The target is ribosome-binding factor A from Schleiferiaceae, a bacterial protein that helps the small ribosomal subunit mature. Its binding site here is a stretch of β-sheet bordered by a loop and helices, and the binder is a nanobody.

Target sequence: MKANRVARVESFLQEEFGSLFQKIGKNTFPGVLISVTAVKITPDLSIARIYLSVFPYEKHKDVKLYLDENYVAIKQEAAKLVGKHLRIMPDLHFLIDEAFEKEAEIDKLLKEGGENPIK

Starting nanobody: DVQLVESGGGLVQPGGSLRLSCAASESISGILYLAWYRQGPGEQRELVAVINKNGNTNYADSVKGRFTISRDNAKNMVYLLMSNLRPEDTAVYYCNRNERAPWGQGTQVTVSS

The predicted pose of the binder on its target:
Amino acid sequence: MKANRVARVESFLQEEFGSLFQKIGKNTFPGVLISVTAVKITPDLSIARIYLSVFPYEKHKDVKLYLDENYVAIKQEAAKLVGKHLRIMPDLHFLIDEAFEKEAEIDKLLKEGGENPIK
Amino acid sequence: DVQLVESGGGLVQPGGSLRLSCAASESISGILYLAWYRQGPGEQRELVAVINKNGNTNYADSVKGRFTISRDNAKNMVYLLMSNLRPEDTAVYYCNRNERAPWGQGTQVTVSS
Repeated sequence: MKANRVARVESFLQEEFGSLFQKIGKNTFPGVLISVTAVKITPDLSIARIYLSVFPYEKHKDVKLYLDENYVAIKQEAAKLVGKHLRIMPDLHFLIDEAFEKEAEIDKLLKEGGENPIK
Repeated sequence: DVQLVESGGGLVQPGGSLRLSCAASESISGILYLAWYRQGPGEQRELVAVINKNGNTNYADSVKGRFTISRDNAKNMVYLLMSNLRPEDTAVYYCNRNERAPWGQGTQVTVSS
């Protein structure tokens, strides 16, 4: 089934891209950890959305800019990792996953503004 | 809410080694990032090392190759193994998830001959 293949490809890509982005973090962004939190690929395997968490969060714009500026090289590296498993390399869309940062922001608001709004 | 308590600091000679521990009050297995920070006298708190839930790590340039962060999800522990310590590593070391208050009391590391 196409859905079963998609899930297998997404899981594989998440694993391989996790390795790639750890390398980019180590080589380019000292003290920054780039994590792949999800991969969503279209059923025809033409577009892969790669969700990335960046720690610390304030570095996310620098990371995103780097990925955009170096897209061709990054896609070429990705193709080396996955090329045996995909006949055509999908178009890659890198998206910043803000879930972890949003959790911290909510926690901060609850602790700092802990007054009950219903008075 | 996860409480994180640091321990294992002390006085050590230059070139020495020390392992810091961070004990969590609840399961850490689902926590995406855990990190060590340090704050030297009169300095701002700085990120030292980070580890994600898959075990991938990164380090500040100043400690790269000398420090190792690890996590033990079964014991709810995070560790920082510090090797080849230098006087400039003298600081209070903190364990945290994403700079979330309240910070623990930290553990003092002093590198002096």

Residues are numbered sequentially along each chain, not by an antibody scheme. All structures are modeled, and every binding effect drawn from them is a prediction rather than a measurement.

At the outset, the nanobody's Y33, A35, L47 and V50 gather around F55 on the target's sheet. CDR2 reaches toward the target's loop at G31 and helix at Q22, while CDR3 lies along the helix bearing F100 and E103. Each mutant makes one substitution in the running best, initially the starting nanobody.

## Mutant 1: N58L

The N58L variant is predicted to perform far worse than the running best. In CDR2, N58 hydrogen-bonds to the backbone of the target's F29 and V32. Leucine is similar in size but cannot form these bonds, which may explain why the mutant has no reliable placement.

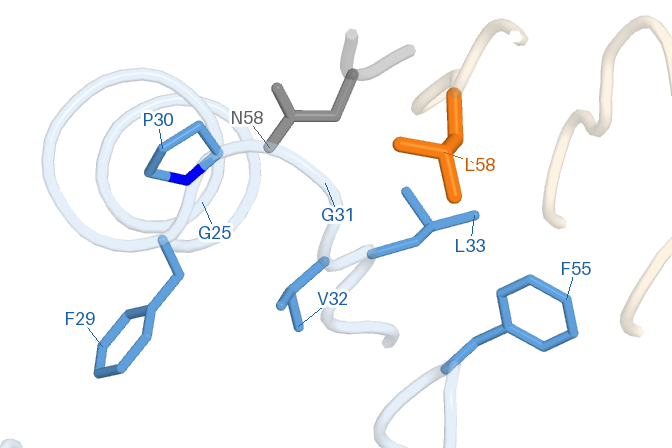
N58L is shown with the old side chain gray, the new one orange, and target residues including F29, G31 and V32 blue. The close-ups each come from a single predicted structure, whose polar contacts are dashed; a bond that most other predictions lack is treated as absent in the text.

## Mutant 2: L32P

When L32P is introduced, predicted binding declines sharply. L32 in CDR1 rests against the target's F100, whereas proline leaves the binding mode uncertain. Its constrained backbone may distort the loop that presents neighboring Y33.

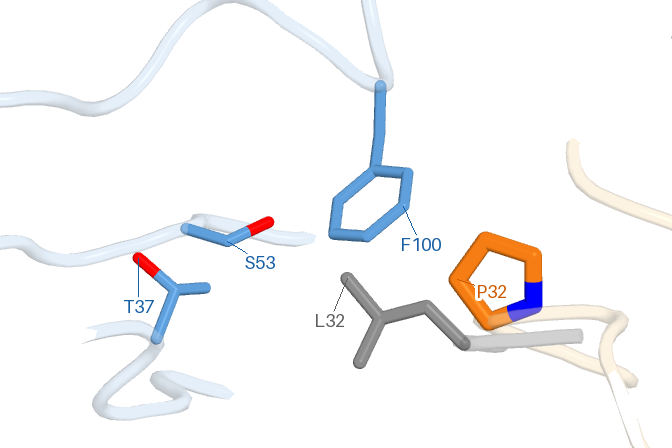
L32P is shown with target residues T37, S53 and F100.

## Mutant 3: Y33M

The Y33M change badly hurts modeled binding. This CDR1 tyrosine lies against the target's L33, S35, S53, F55 and F100, and hydrogen-bonds to the serines. Methionine yields no dependable complex, plausibly because it supplies neither the ring nor the hydroxyl.

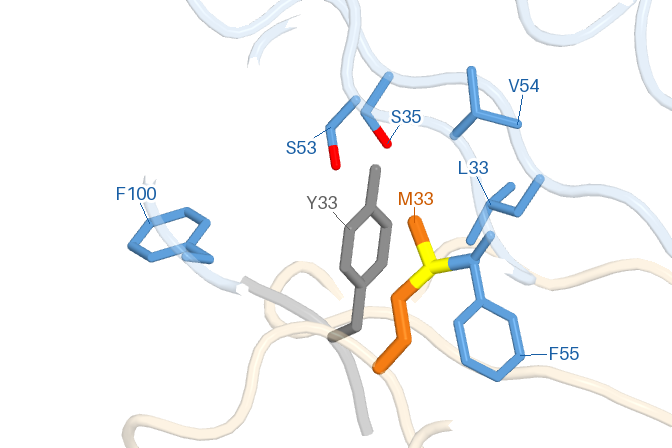
Y33M is shown with target residues including L33, S35, S53 and F55.

## Mutant 4: N58W

N58W is computed to be strongly unfavorable. Asparagine fits closely against the target's G31 and V32, while the tryptophan mutant cannot be placed with confidence. Together with the leucine result, this suggests that the loop's exposed backbone suits a compact polar partner.

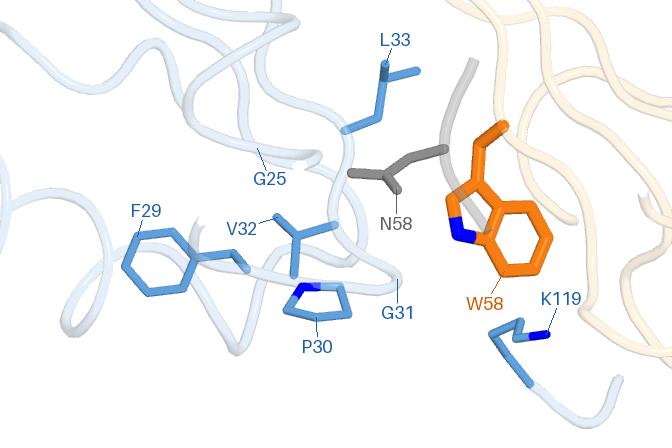
N58W is shown with target residues including F29, P30, G31 and V32.

## Mutant 5: R97N

R97N appears to compromise predicted binding severely. R97 in CDR3 only grazes the target's F55, F100 and E103, yet asparagine leaves no convincing pose. Losing a positive charge near E103 may matter, but such light contacts do not explain the size of the decline.

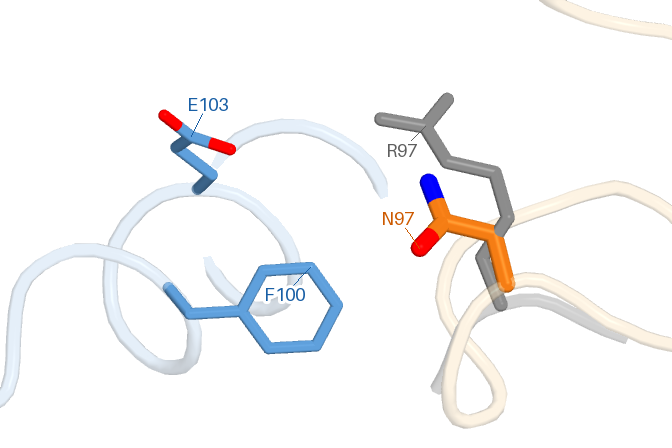
R97N is overlaid on the earlier design's pose, with target residues F100 and E103.

## Mutant 6: Y33H

Y33H seems to diminish modeled affinity greatly, and the pose becomes uncertain. Histidine is aromatic and can hydrogen-bond, but it is shorter than tyrosine. It probably cannot reach the target's S35 and S53 while also covering the nearby hydrophobic residues.

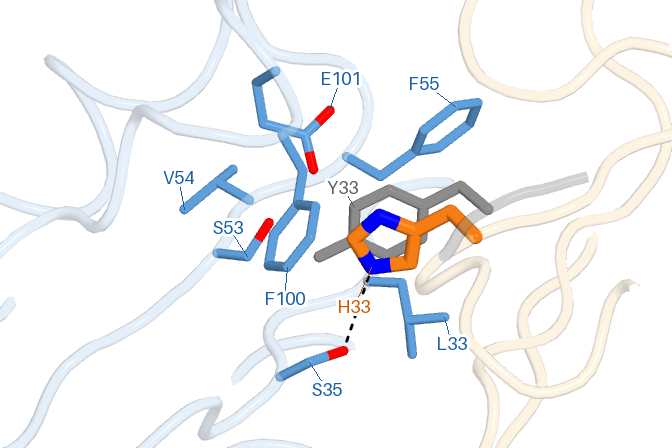
Y33H is shown with target residues including S35, S53, F55 and F100.

## Mutant 7: A35F

The A35F variant is predicted to outperform the running best. Alanine at this CDR1 position meets only the target's F55; phenylalanine also reaches F100, probably filling space between the aromatic side chains.

Elsewhere, the nanobody's N98 gains a hydrogen bond to target D107, and its R100 comes against the like-charged K108. Its D1 no longer sits near target D107, L32 leaves F100, and Y33 fits less closely against S35. The gain may reflect this whole adjustment. A35F is carried forward.

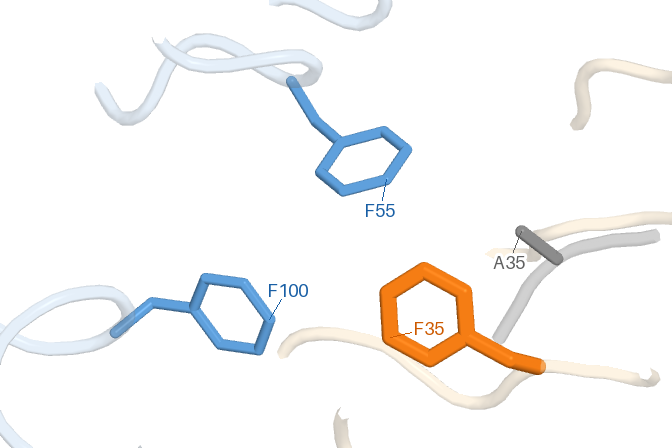
A35F is shown with target residues F55 and F100.

## Mutant 8: R97I

With R97I in the running best, predicted binding falls steeply. R97 now forms a salt bridge with the target's E103. Isoleucine cannot pair with that acid, a likely reason why no trustworthy complex emerges.

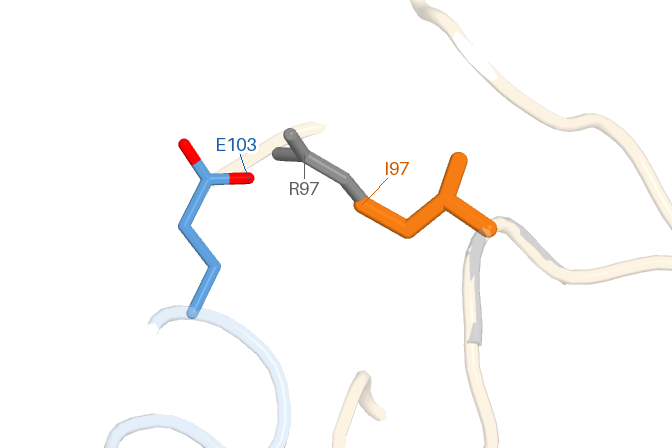
R97I is overlaid on the earlier design's pose, with target residue E103.

## Mutant 9: N56F

The N56F change helps modeled binding. N56 in CDR2 hydrogen-bonds to the target's Q22. Phenylalanine gives up that bond but spreads across G18, S19 and Q22, where glycine's lack of a side chain plausibly lets a ring lie close to the helix. The nanobody's N58 loses contact with target L33. N56F joins A35F in the running best.

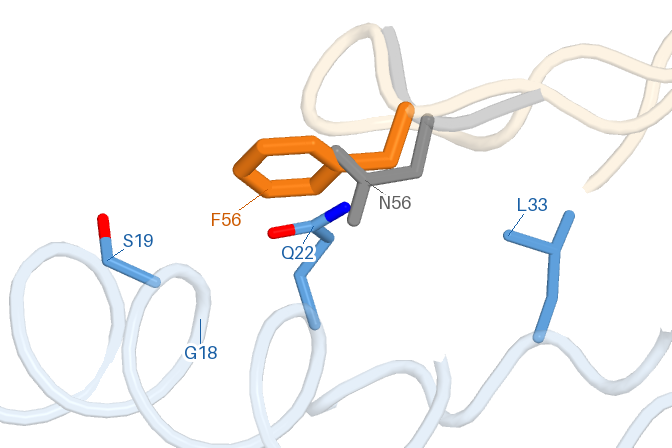
N56F is shown with target residues G18, S19, Q22 and L33.

## Mutant 10: F56T

F56T is computed to be unfavorable. Threonine restores the hydrogen bond to the target's Q22, and the nanobody's N58 again meets target L33, but contact with G18 and S19 disappears. Covering the helix appears to be worth more, and F56 stays.

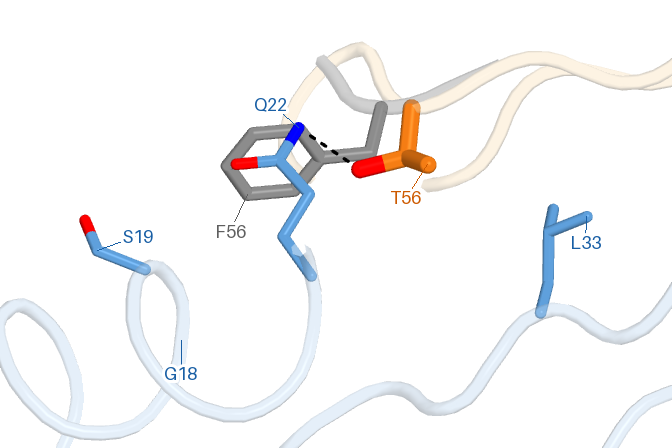
F56T is shown with target residues G18, S19, Q22 and L33.

## Mutant 11: L32P

In this newer background, L32P appears to compromise predicted binding severely. L32 now leans on the target's T37 rather than F100, yet proline again gives no reliable pose. The same result with a different partner is consistent with a disturbed CDR1 backbone.

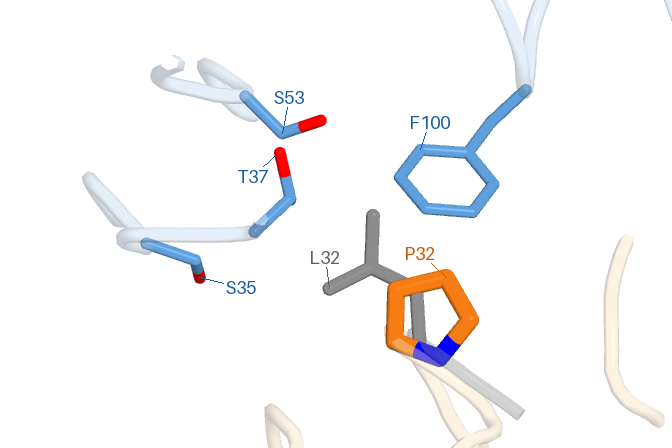
L32P is shown with target residues S35, T37, S53 and F100.

## Mutant 12: Y33F

Y33F seems to diminish modeled affinity drastically, leaving the placement in doubt. Phenylalanine keeps the ring that meets the target's L33, F55 and F100 and removes only the hydroxyl. This points to the hydrogen bonds with target S35 and S53 as central to tyrosine's role.

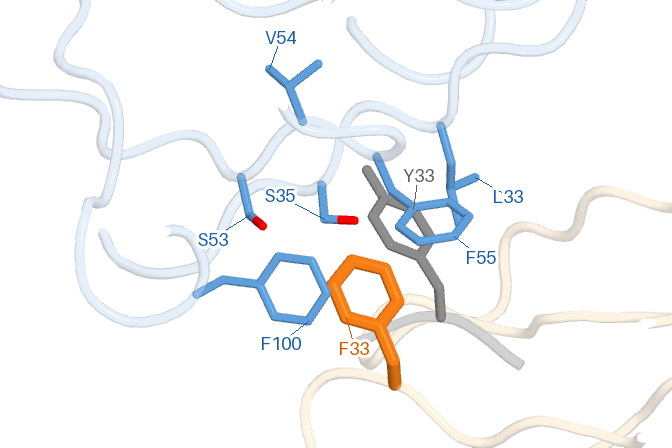
Y33F is shown with target residues including S35, S53, F55 and F100.

## Mutant 13: K53L

The K53L variant is predicted to perform about on par with the running best. The nanobody's K53, in CDR2, has no persistent target contact, and leucine merely brushes the target's Q14 and V36. Neither seems to contribute much, and lysine is retained.

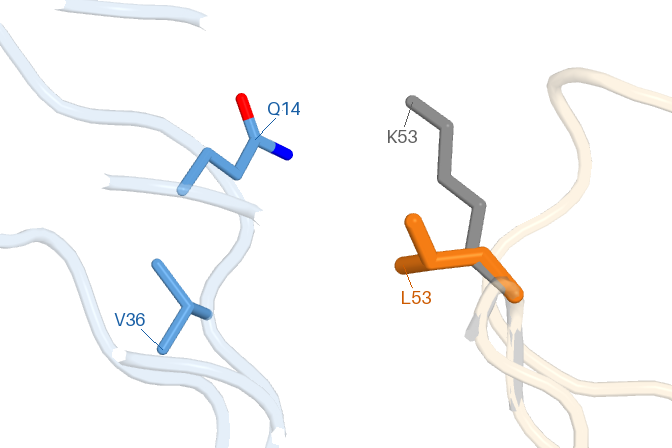
K53L is shown with target residues Q14 and V36.

## Mutant 14: N98G

When N98G is introduced, predicted binding declines. N98 in CDR3 sits against the target's F100 and A104 and hydrogen-bonds to D107; glycine keeps only a glancing contact with F100. The nanobody's R97 also loses a salt bridge to D107, suggesting that N98 helps organize its neighbor. Asparagine stays.

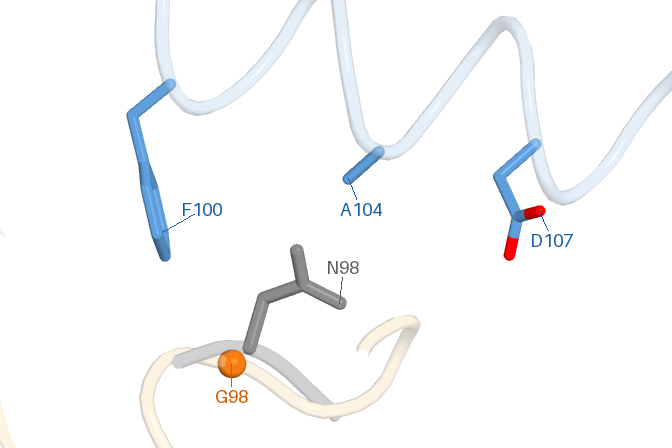
N98G is shown with target residues F100, A104 and D107.

## Mutant 15: N54Q

The N54Q change helps computed binding. N54 in CDR2 scarcely reaches the target's V36, whereas glutamine hydrogen-bonds to the backbone of target Q14. An extra methylene apparently brings the same amide chemistry within range. N54Q is carried forward with A35F and N56F.

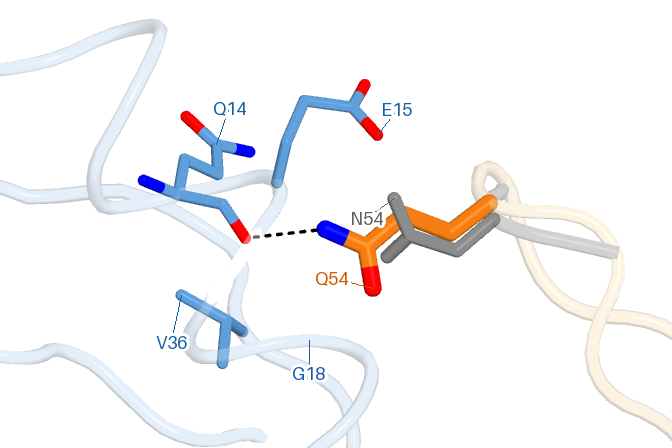
N54Q is shown with target residues Q14, E15, G18 and V36.

## Mutant 16: A101N

A101N is predicted to be unfavorable. A101 in CDR3 lightly touches the target's D107 and K111, while asparagine makes no lasting contact. The nanobody's R97 and N98 lose their bonds to D107, which probably outweighs any relief from separating its R100 from target K108. Alanine is kept.

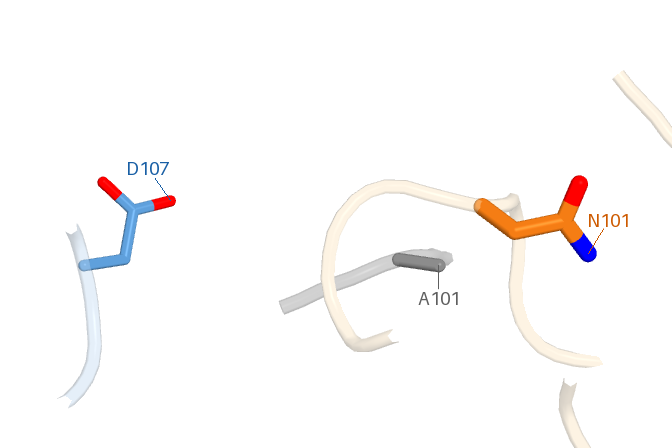
A101N is shown with target residue D107.

## Mutant 17: F56N

F56N seems to diminish predicted affinity. The original asparagine recovers its hydrogen bond to the target's Q22 but uncovers G18 and S19. As with threonine, the polar bond apparently fails to repay the lost surface contact, so F56 remains.

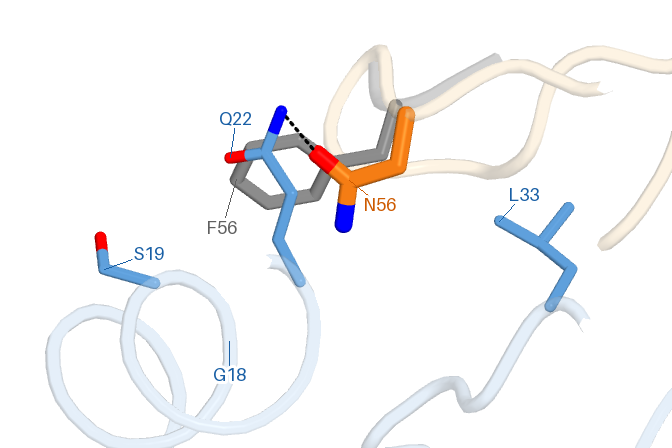
F56N is shown with target residues G18, S19, Q22 and L33.

## The resulting design

The overall best carries A35F, N54Q and N56F. It is predicted to bind far better than the starting nanobody, and its interface is modeled with confidence.

Final nanobody: DVQLVESGGGLVQPGGSLRLSCAASESISGILYLFWYRQGPGEQRELVAVINKQGFTNYADSVKGRFTISRDNAKNMVYLLMSNLRPEDTAVYYCNRNERAPWGQGTQVTVSS

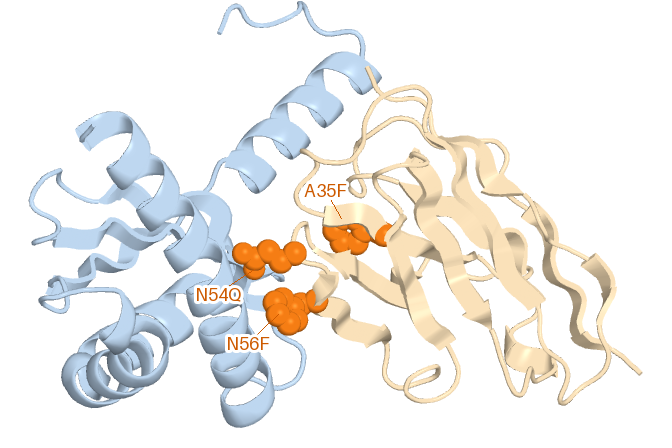
The final complex is shown with the target pale blue, the nanobody pale orange, and side chains that differ from the start as orange spheres.

## What this target wants

On the target's sheet, the predictions favor aromatic contact combined with precise hydrogen bonding: a nanobody tyrosine at 33 for S35 and S53, and phenylalanine at 35 for F55 and F100. The nanobody's L47, V50 and N52 also line this surface, though they are untested.

In CDR2, they favor glutamine at 54 to reach the target's Q14 backbone, phenylalanine at 56 to cover the helix around G18, and asparagine at 58 for the loop backbone. Position 53 tolerates leucine without clear benefit. In CDR3, they favor arginine at 97 opposite the target's E103 and D107, asparagine at 98 bonding to D107, and a small alanine at 101.

The substitutions to avoid, by these predictions, are proline at 32, replacement of tyrosine at 33 even by a close relative, hydrophobic residues at 58, and loss of the charge at 97. Smaller polar residues at 56, glycine at 98 and asparagine at 101 carry lesser but clear predicted costs.